The binder covers a mixed surface on its target, tail assembly chaperone E/41/14-like protein from Rhizobiaceae: exposed strands on one side, short helices on the other, and the loops that join them. The binder is a nanobody, and both chains are numbered sequentially, with no antibody numbering scheme. All structures and binding effects here are computed predictions, not experimental findings.

Target sequence: MTTIKLSTPVEHSGVTYSEISFDDPTVGDLAAADLVKGETHQMLAVLSSMSGVPIPALKKIKAKEFAKFSKAIDLGNEPEPTTGE

Starting nanobody: QVQLQESGGGLVEAGGSLRLSCLGSGLTSSIIFLGWFRQAPGKEREFVASIKRISGSTNYADSVKGRFTISRDNAKNTVYLQMSSLKPEDTAVYYCAGGNLFDIDVWGQGTQVTVSS

The predicted pose of the binder on its target:
């Protein structure tokens, strides 16, 4: 379980998000990428599925903070190991 | 029409437990998660917990992790929030909600939870 605190809270549909919490992605979370087009929206769809936070709220997060979320997805969907190959 | 009805709120001492229920009716296939949100007086509404309708996967706000458990009974179209180790800062109106990746489409009317010290 990862929690990322937002230095600038975001608001959507009357809900204010000062943090985004999620577990490692499941295959079902990764499949959420199929519902949208574009690399960034696909990442947002996966994050939305992992966290329960709608994509419009995630889109309001400052770009500087977005790197934290890319790392969280990477942790749950690690690249293939390059050991010995 | 999609409707959500909460119940189970009340007054409880710190350290106590409460179980909230959320009865859903008319839920469409576009609703992929059901969840709980809360709003304390003078504060903004915040996420508490969610559960995916098909997979049953759960997610929790950091402040309630280990103390609250969201669950469901699909036969009764009901979602539960089991709250344990309650603290005064958990005092709020608790809302059941349903949505998808793109929006929160439906809200319940809310049920008051008051935790005394």
């Amino acid at each position: 379980m990862t929690t990322i605190k937002l230095s600038t809270p975001v608001e959507h549909s009357g809900v204010t998000y000062s943090e985004i919490s999620f577990d490692d992605p499941t295959v079902g979370d990764l499949a959420a990428a199929d519902l949208v087009k574009g690399e960034t929206h696909q990442m947002l769809a996966v994050l939305s599925s992992m966290s329960g936070v709608p994509i419009p709220a995630l889109k309001k997060i400052k770009a500087k903070e977005f790197a934290k979320f890319s790392k969280a997805i990477d942790l749950g969907n690690e690249p293939e190991p390059t050991t010995g190959e | 029409q999609v409707q959500l009805q909460e119940s189970g709120g009340g007054l409880v001492e710190a350290g106590g437990s409460l179980r909230l229920s959320c009865l859903g009716s008319g839920l469409t296939s576009s609703i992929i998660f059901l969840g709980w949100f809360r709003q304390a007086p003078g504060k903004e509404r915040e996420f508490v917990a969610s559960i995916k309708r098909i997979s049953g996967s759960t997610n929790y706000a950091d402040s309630v992790k280990g103390r609250f458990t969201i669950s469901r009974d699909n036969a009764k179209n009901t979602v539960y929030l089991q709250m344990s180790s309650l603290k005064p800062e958990d005092t709020a109106v608790y809302y059941c909600a349903g949505g998808n990746l793109f929006d929160i489409d439906v809200w319940g009317q809310g049920t008051q939870v008051t935790v005394s010290s």

At the outset, the binder's framework lies along target V15, T16 and Y17. Its CDR2 loop reaches target D29 and S49 to S51, while CDR3 meets H12, S13, V36, S48, S49, P54 and I55. Each step makes replacements in the working design, the best one so far, and is judged against it.

Where does S57->T stand relative to the working design? It is predicted to be about level. Neither serine nor threonine at this CDR2 position holds a steady contact with the target, so the added methyl group seems to have nothing to act on. Serine stays.

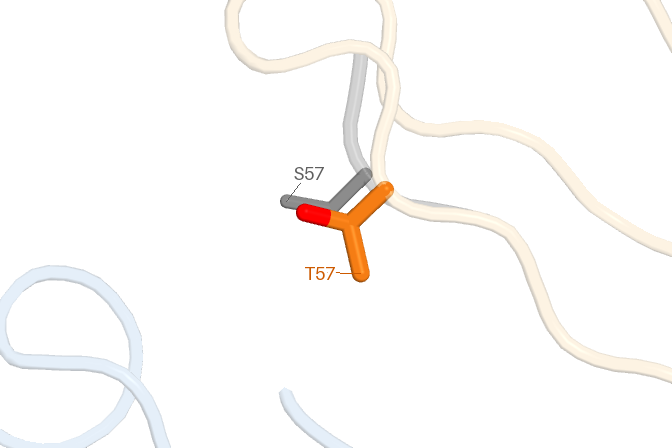
S57->T, with no target residue near enough to draw; in the close-ups, old side chains are gray, new ones orange and target residues blue. The close-ups each come from a single predicted structure, whose polar contacts are dashed; the discussion ignores those that don't recur across predictions.

Suppose F33->T/I104->W were introduced. What would happen to binding? The prediction is that it weakens. In CDR1, T33 rests against target G52, which phenylalanine only grazed. In CDR3, W104 keeps the contact with target P54 and adds a hydrogen bond to Y17. But binder E44 and R45 lose their packing on target T16 and V15, and R45 its backbone hydrogen bond to T16. That loosening may outweigh the local gains, though we cannot assign it to either replacement.

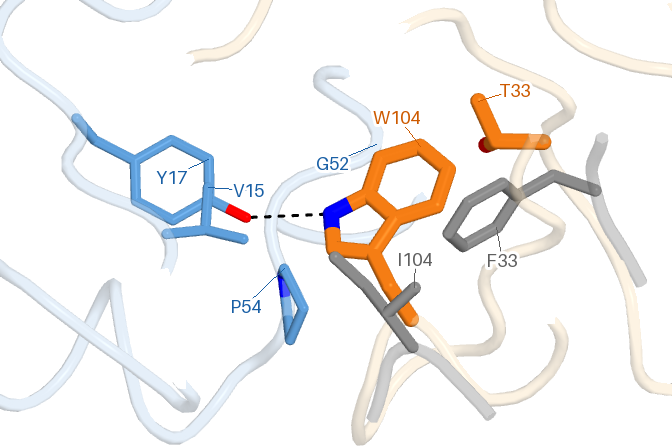
F33->T/I104->W beside target V15, Y17, G52 and P54.

If we keep only variants that improve predicted binding, does K52->G qualify? It doesn't; computed binding goes down. This CDR2 lysine forms a salt bridge with target D29, lies against S49 and hydrogen-bonds to its backbone. Glycine offers none of this. Contacts shift both ways elsewhere, and the gains apparently cannot make up for the missing lysine.

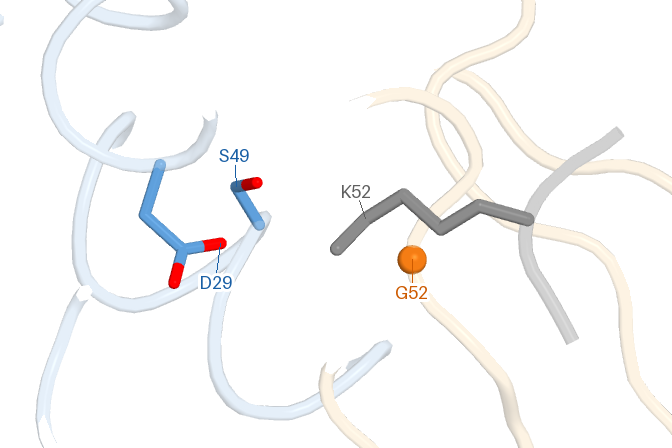
K52->G with target D29 and S49.

Does K52->D retain, exceed or fall short of the working design's predicted binding? It falls far short, and the variant cannot be placed reliably on the target. Aspartate would put a negative charge near target D29, plausibly turning attraction into repulsion. That would explain why reversing the charge costs more than removing it. Lysine stays.

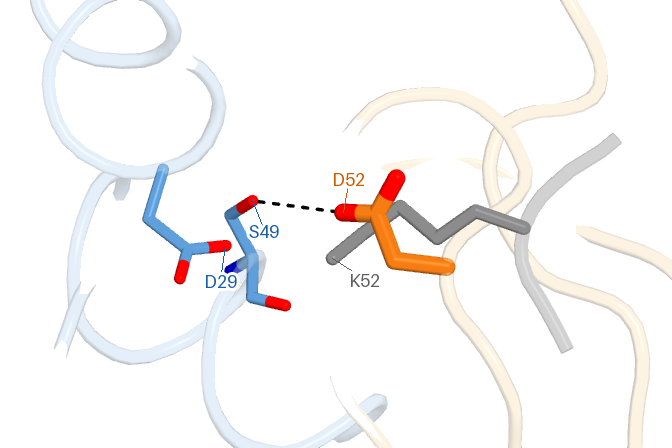
K52->D with target D29 and S49.

Does I54->S/N59->Q give the target a stronger partner? No, an equivalent one in the prediction. Both positions are in CDR2, and 54 makes no lasting contact before or after. Q59 keeps asparagine's hydrogen bond to the backbone of target M50 and its packing on S51, but drops the bond to the S21 backbone. Binder K52 also stops packing on target S49. The longer amide seems an adequate substitute, but the pair is not kept.

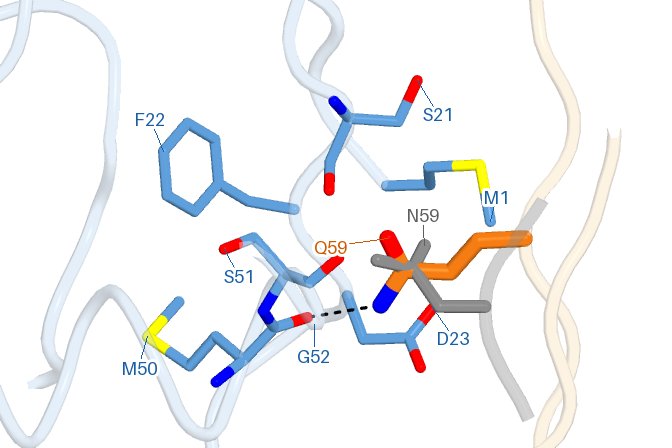
N59->Q among target residues including S21, M50 and S51.

Does N59->G bring about stronger binding? No, binding is predicted to weaken. With the side chain go the hydrogen bonds to target S21 and M50 and the packing on S51. Binder K52 again loses its packing on target S49, but that also happened in the previous step without evident cost. We can infer that position 59 needs a side chain that reaches the target.

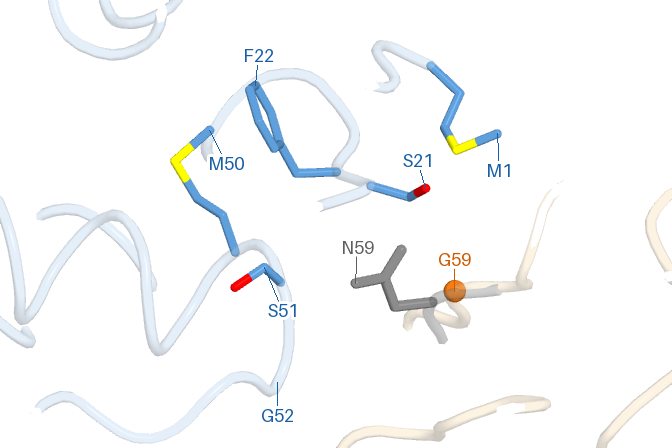
N59->G near target S21, M50 and S51.

Where does L101->D stand against the working design? It is predicted to be far behind, with no dependable bound arrangement. In CDR3, L101 nestles against target S48 and S49 while its backbone hydrogen-bonds to that of I55. With target A45 and I55 nearby, a carboxylate would probably give up its water and find no positive partner in return.

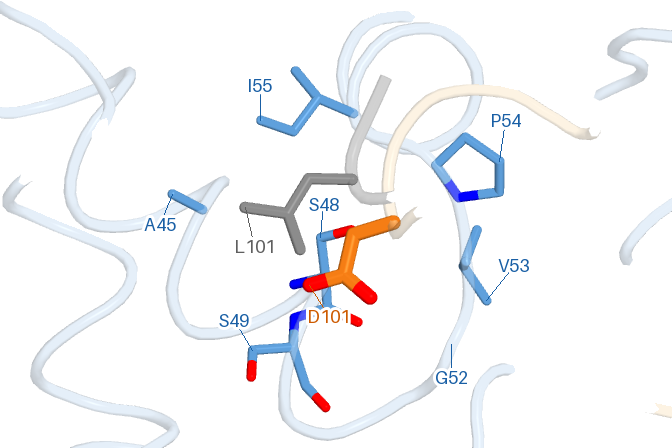
L101->D, laid onto the earlier design's pose, near target A45, S48, S49 and I55.

What would happen if we introduced F33->M/L101->M? Binding is expected to drop sharply, and no convincing complex emerges. Methionine is hydrophobic, so charge is not the issue. Its flexible, unbranched chain may fill leucine's place by target S48 and S49 poorly, but the ring near target G52 is gone too, and this step alone cannot separate the effects.

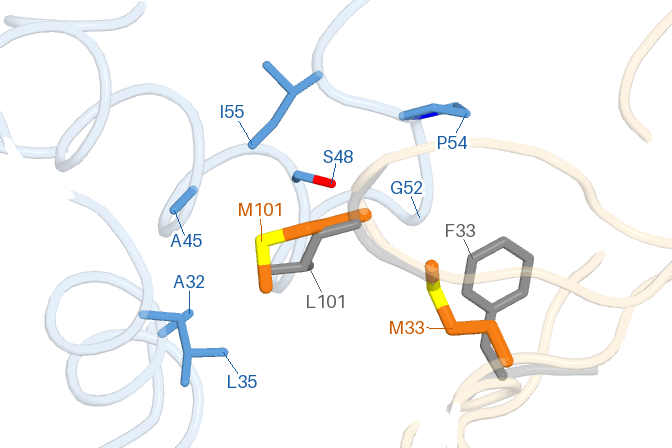
F33->M/L101->M near target L35, A45, S48, G52 and I55.

Does F33->M alone qualify as an improvement? It doesn't; predicted binding falls. M33 sits more firmly on target G52 than phenylalanine did, so the contacts do not explain the loss. The drop is milder than with the pair, suggesting that methionine at 101 added harm of its own.

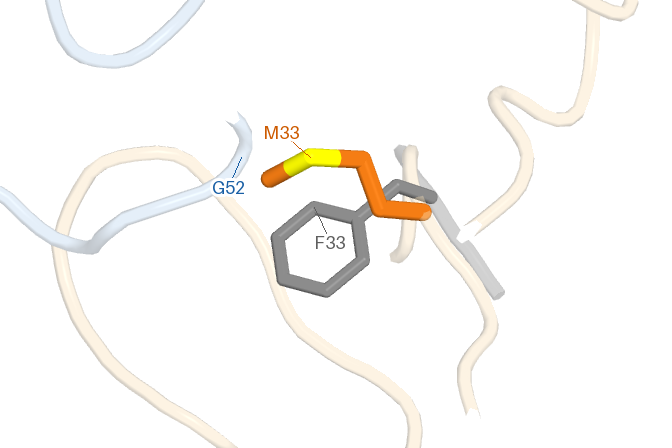
F33->M beside target G52.

Does L101->R retain, exceed or fall short of the working design? Its computed binding falls far short, and its placement is uncertain. Arginine is long and charged where leucine fitted compactly against target S48 and S49. Since both signs of charge fare badly, this spot probably prefers a nonpolar side chain. Leucine stays.

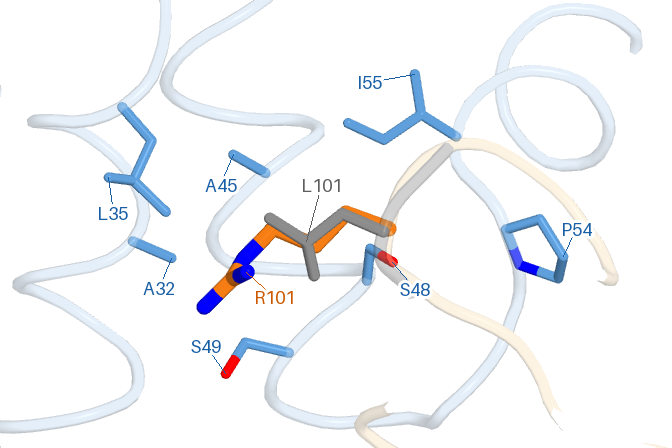
L101->R near target L35, A45, S48, S49 and I55.

Would F102->I/D103->E make a stronger partner? No, a much weaker one by prediction, with no trustworthy complex to inspect. In the working design's CDR3, F102 lies against target V36 and I55, and D103 hydrogen-bonds to H12 and S13. The replacements preserve hydrophobicity and charge but alter shape and reach. Either could spoil a close fit.

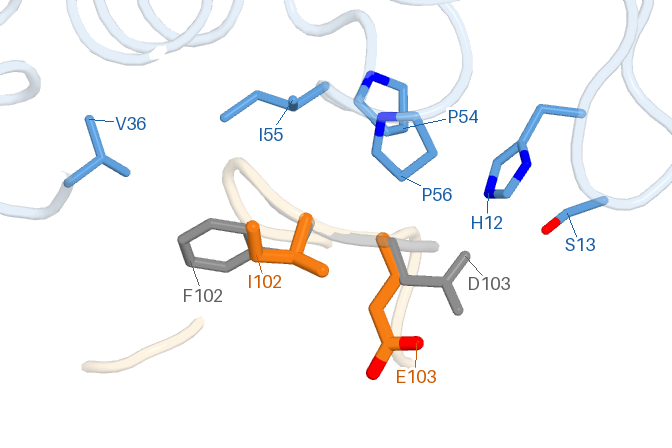
F102->I/D103->E near target H12, S13, V36 and I55.

Does F33->I/N100->Y bring about stronger binding? No, modelled binding weakens greatly, and the binder finds no well-defined position. F33 only brushes target G52, as N100 in CDR3 does P54, so lost contacts explain little. These residues may help shape the binder's own loops, but we cannot tell which replacement matters.

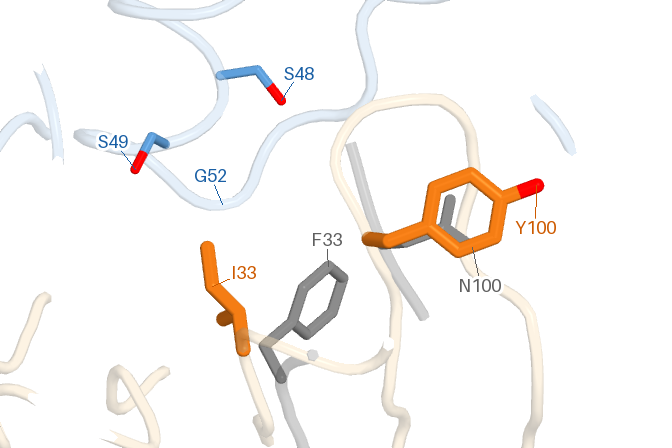
F33->I/N100->Y near target S48, S49 and G52.

Where does F33->W/L101->I stand? It is predicted to be ahead of the working design. I101 keeps leucine's contacts, extends its packing to target L35, A45 and I55, and adds a hydrogen bond from its backbone to S48. Binder F102 meanwhile loses touch with target I55, and W33 still only skims G52. Isoleucine, branched close to the backbone, appears to suit this hydrophobic patch, although neither replacement is tested alone. Both enter the working design.

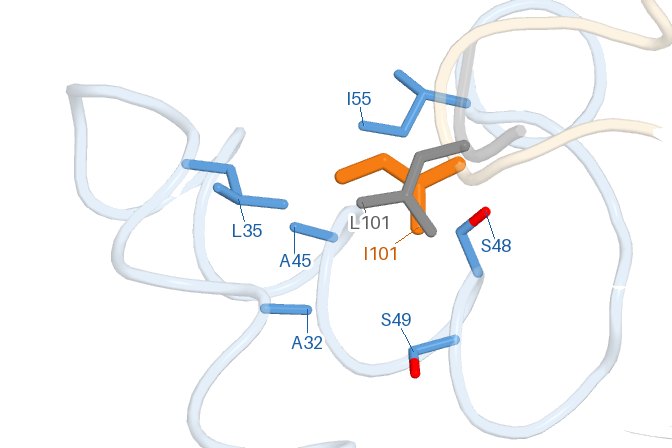
L101->I among target A32, L35, A45, S48, S49 and I55.

Suppose we now introduce N59->Q by itself. What happens? Little change in binding is expected. Glutamine keeps the contacts with target M50 and S51, trades the backbone hydrogen bond at S21 for one at F22, and also leans on F22. This looks like an even exchange, and asparagine stays.

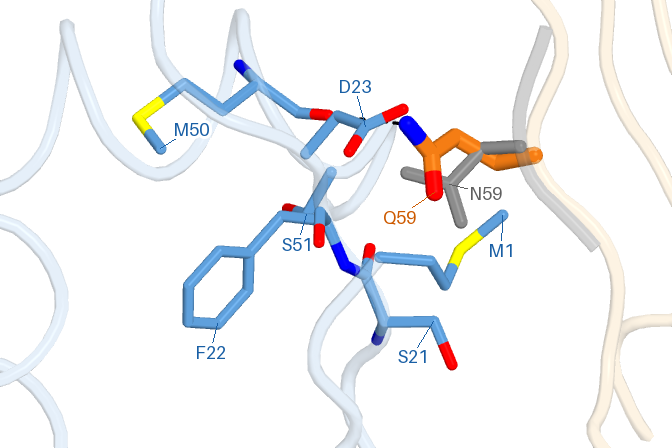
N59->Q with target S21, F22, M50 and S51.

Does I101->Q/D103->M qualify as an improvement? It doesn't; predicted binding plunges, and no reliable pose is found. Glutamine would bring a polar amide to the patch around target L35, A45 and I55, while methionine cannot reproduce aspartate's hydrogen bonds to H12 and S13. Each is a plausible mismatch, and their shares are unknown.

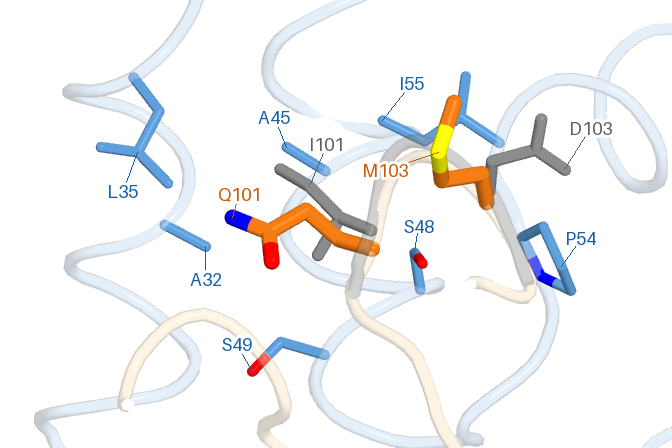
I101->Q/D103->M near target L35, A45, S48, S49 and I55.

Does S50->K/N59->D retain, exceed or fall short of the working design? It is predicted to fall far short, without a credible bound structure. Binder S50, in CDR2, is only just in touch with target S51, and a long lysine may not fit there. Aspartate at 59 cannot donate hydrogen bonds to backbone carbonyls as asparagine can, and would sit near target D23. Either could account for the result.

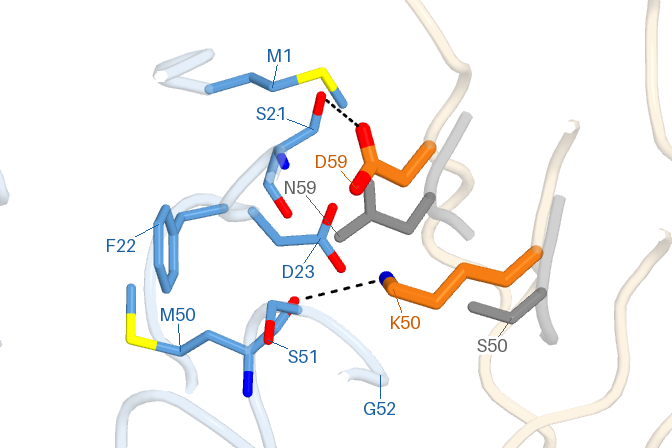
S50->K/N59->D near target S21, D23, M50 and S51.

Does I32->W/N59->W give the target a stronger partner? Yes, according to the prediction. In CDR1, I32 had no steady contact, whereas W32 reaches target A32 and L35. W59 keeps the hydrogen bond to the backbone of target M50, loses the one to S21, and spreads across S21, M50, S51 and G52. Binder W33 now settles on target G52, while K52 loses its packing on S49 and D62 lets go of T3. The broad rings probably cover enough new surface to outweigh these losses, though we cannot divide the credit. Both are carried forward.

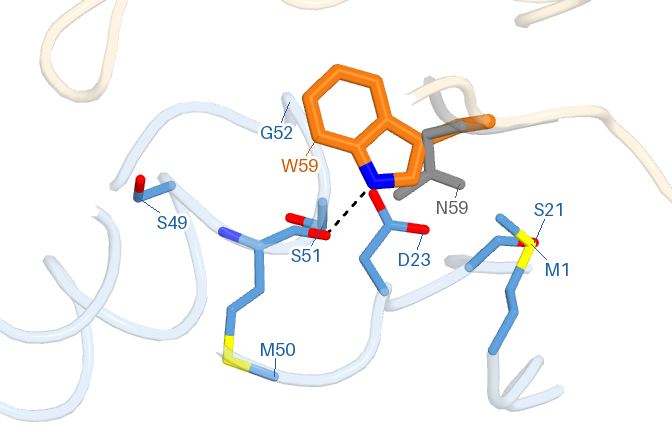
N59->W among target S21, D23, M50, S51 and G52.

Does G99->W bring about stronger binding? Yes, much stronger binding is predicted. Glycine at this CDR3 position made no stable contact. Tryptophan packs against target P54 and hydrogen-bonds to the backbone of G52, which suits a flat ring carrying an NH donor. Binder W33 gains target S48 and S49, and W59 recovers its hydrogen bond to S21. In exchange, binder W59, I101 and I104 lose their packing on target G52, L35 and P54, respectively. This lone replacement earns the credit, probably by filling unused space and reseating its neighbours, and it joins the working design.

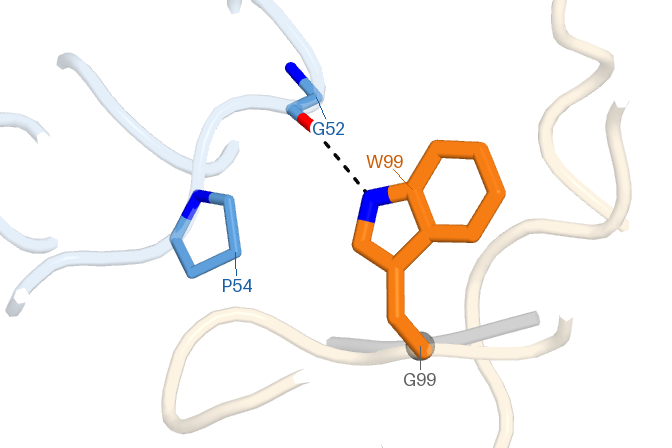
G99->W with target G52 and P54.

Where does S57->G stand relative to this working design? Computed binding is about level. Serine is now at the edge of contact with target D23, and glycine loses that, while binder W59 gains a contact with target M1. As with threonine earlier, position 57 seems to matter little, and serine stays.

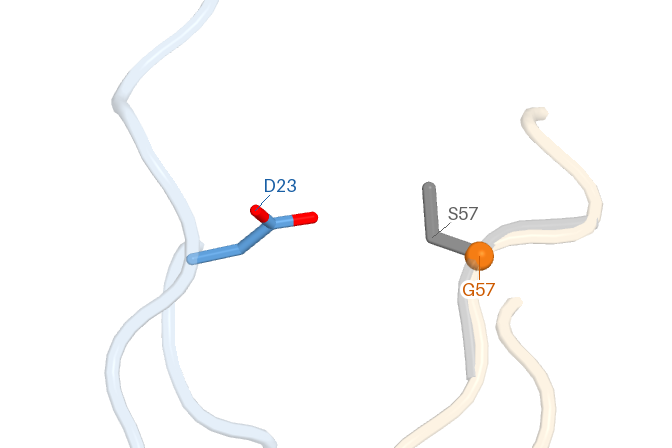
S57->G beside target D23.

The best design overall therefore carries I32->W/F33->W/N59->W/G99->W/L101->I, and is predicted to bind far better than the start, with a confidently modelled interface.

Final nanobody: QVQLQESGGGLVEAGGSLRLSCLGSGLTSSIWWLGWFRQAPGKEREFVASIKRISGSTWYADSVKGRFTISRDNAKNTVYLQMSSLKPEDTAVYYCAGWNIFDIDVWGQGTQVTVSS

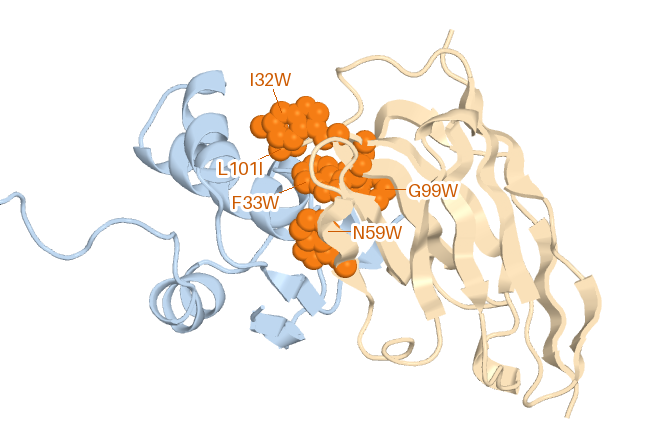
The whole final complex, with the target pale blue, the binder pale orange and side chains that differ from the start as orange spheres.

So what does this target want from a binder? The predictions favor broad aromatic side chains over its helices and the adjoining loop. The clearest case is binder W99, against target G52 and P54. Alongside it, with their individual contributions unresolved, W32 covers target A32 and L35, W33 covers S48, S49 and G52, and W59 spans S21, D23, M50 and S51. They also favor a branched hydrophobic residue at binder 101, against target A45, S48 and I55, and a positive charge at binder 52, opposite target D29.

The best design also preserves binder F102 on target V36 and D103 at H12 and S13. Its framework residues F37, E44, R45 and W107 hold target V15 and T16, and D62 forms a salt bridge with target K5, despite lying near the like-charged E19.

The predictions argue against charge at binder 101, glycine or aspartate at 52, glycine at 59 and methionine at 33. Less directly, they warn against disturbing binder 102 and 103 or loosening the framework's hold on the strand. Even a replacement that keeps the chemical class can lose predicted binding here, so shape deserves as much attention as chemistry.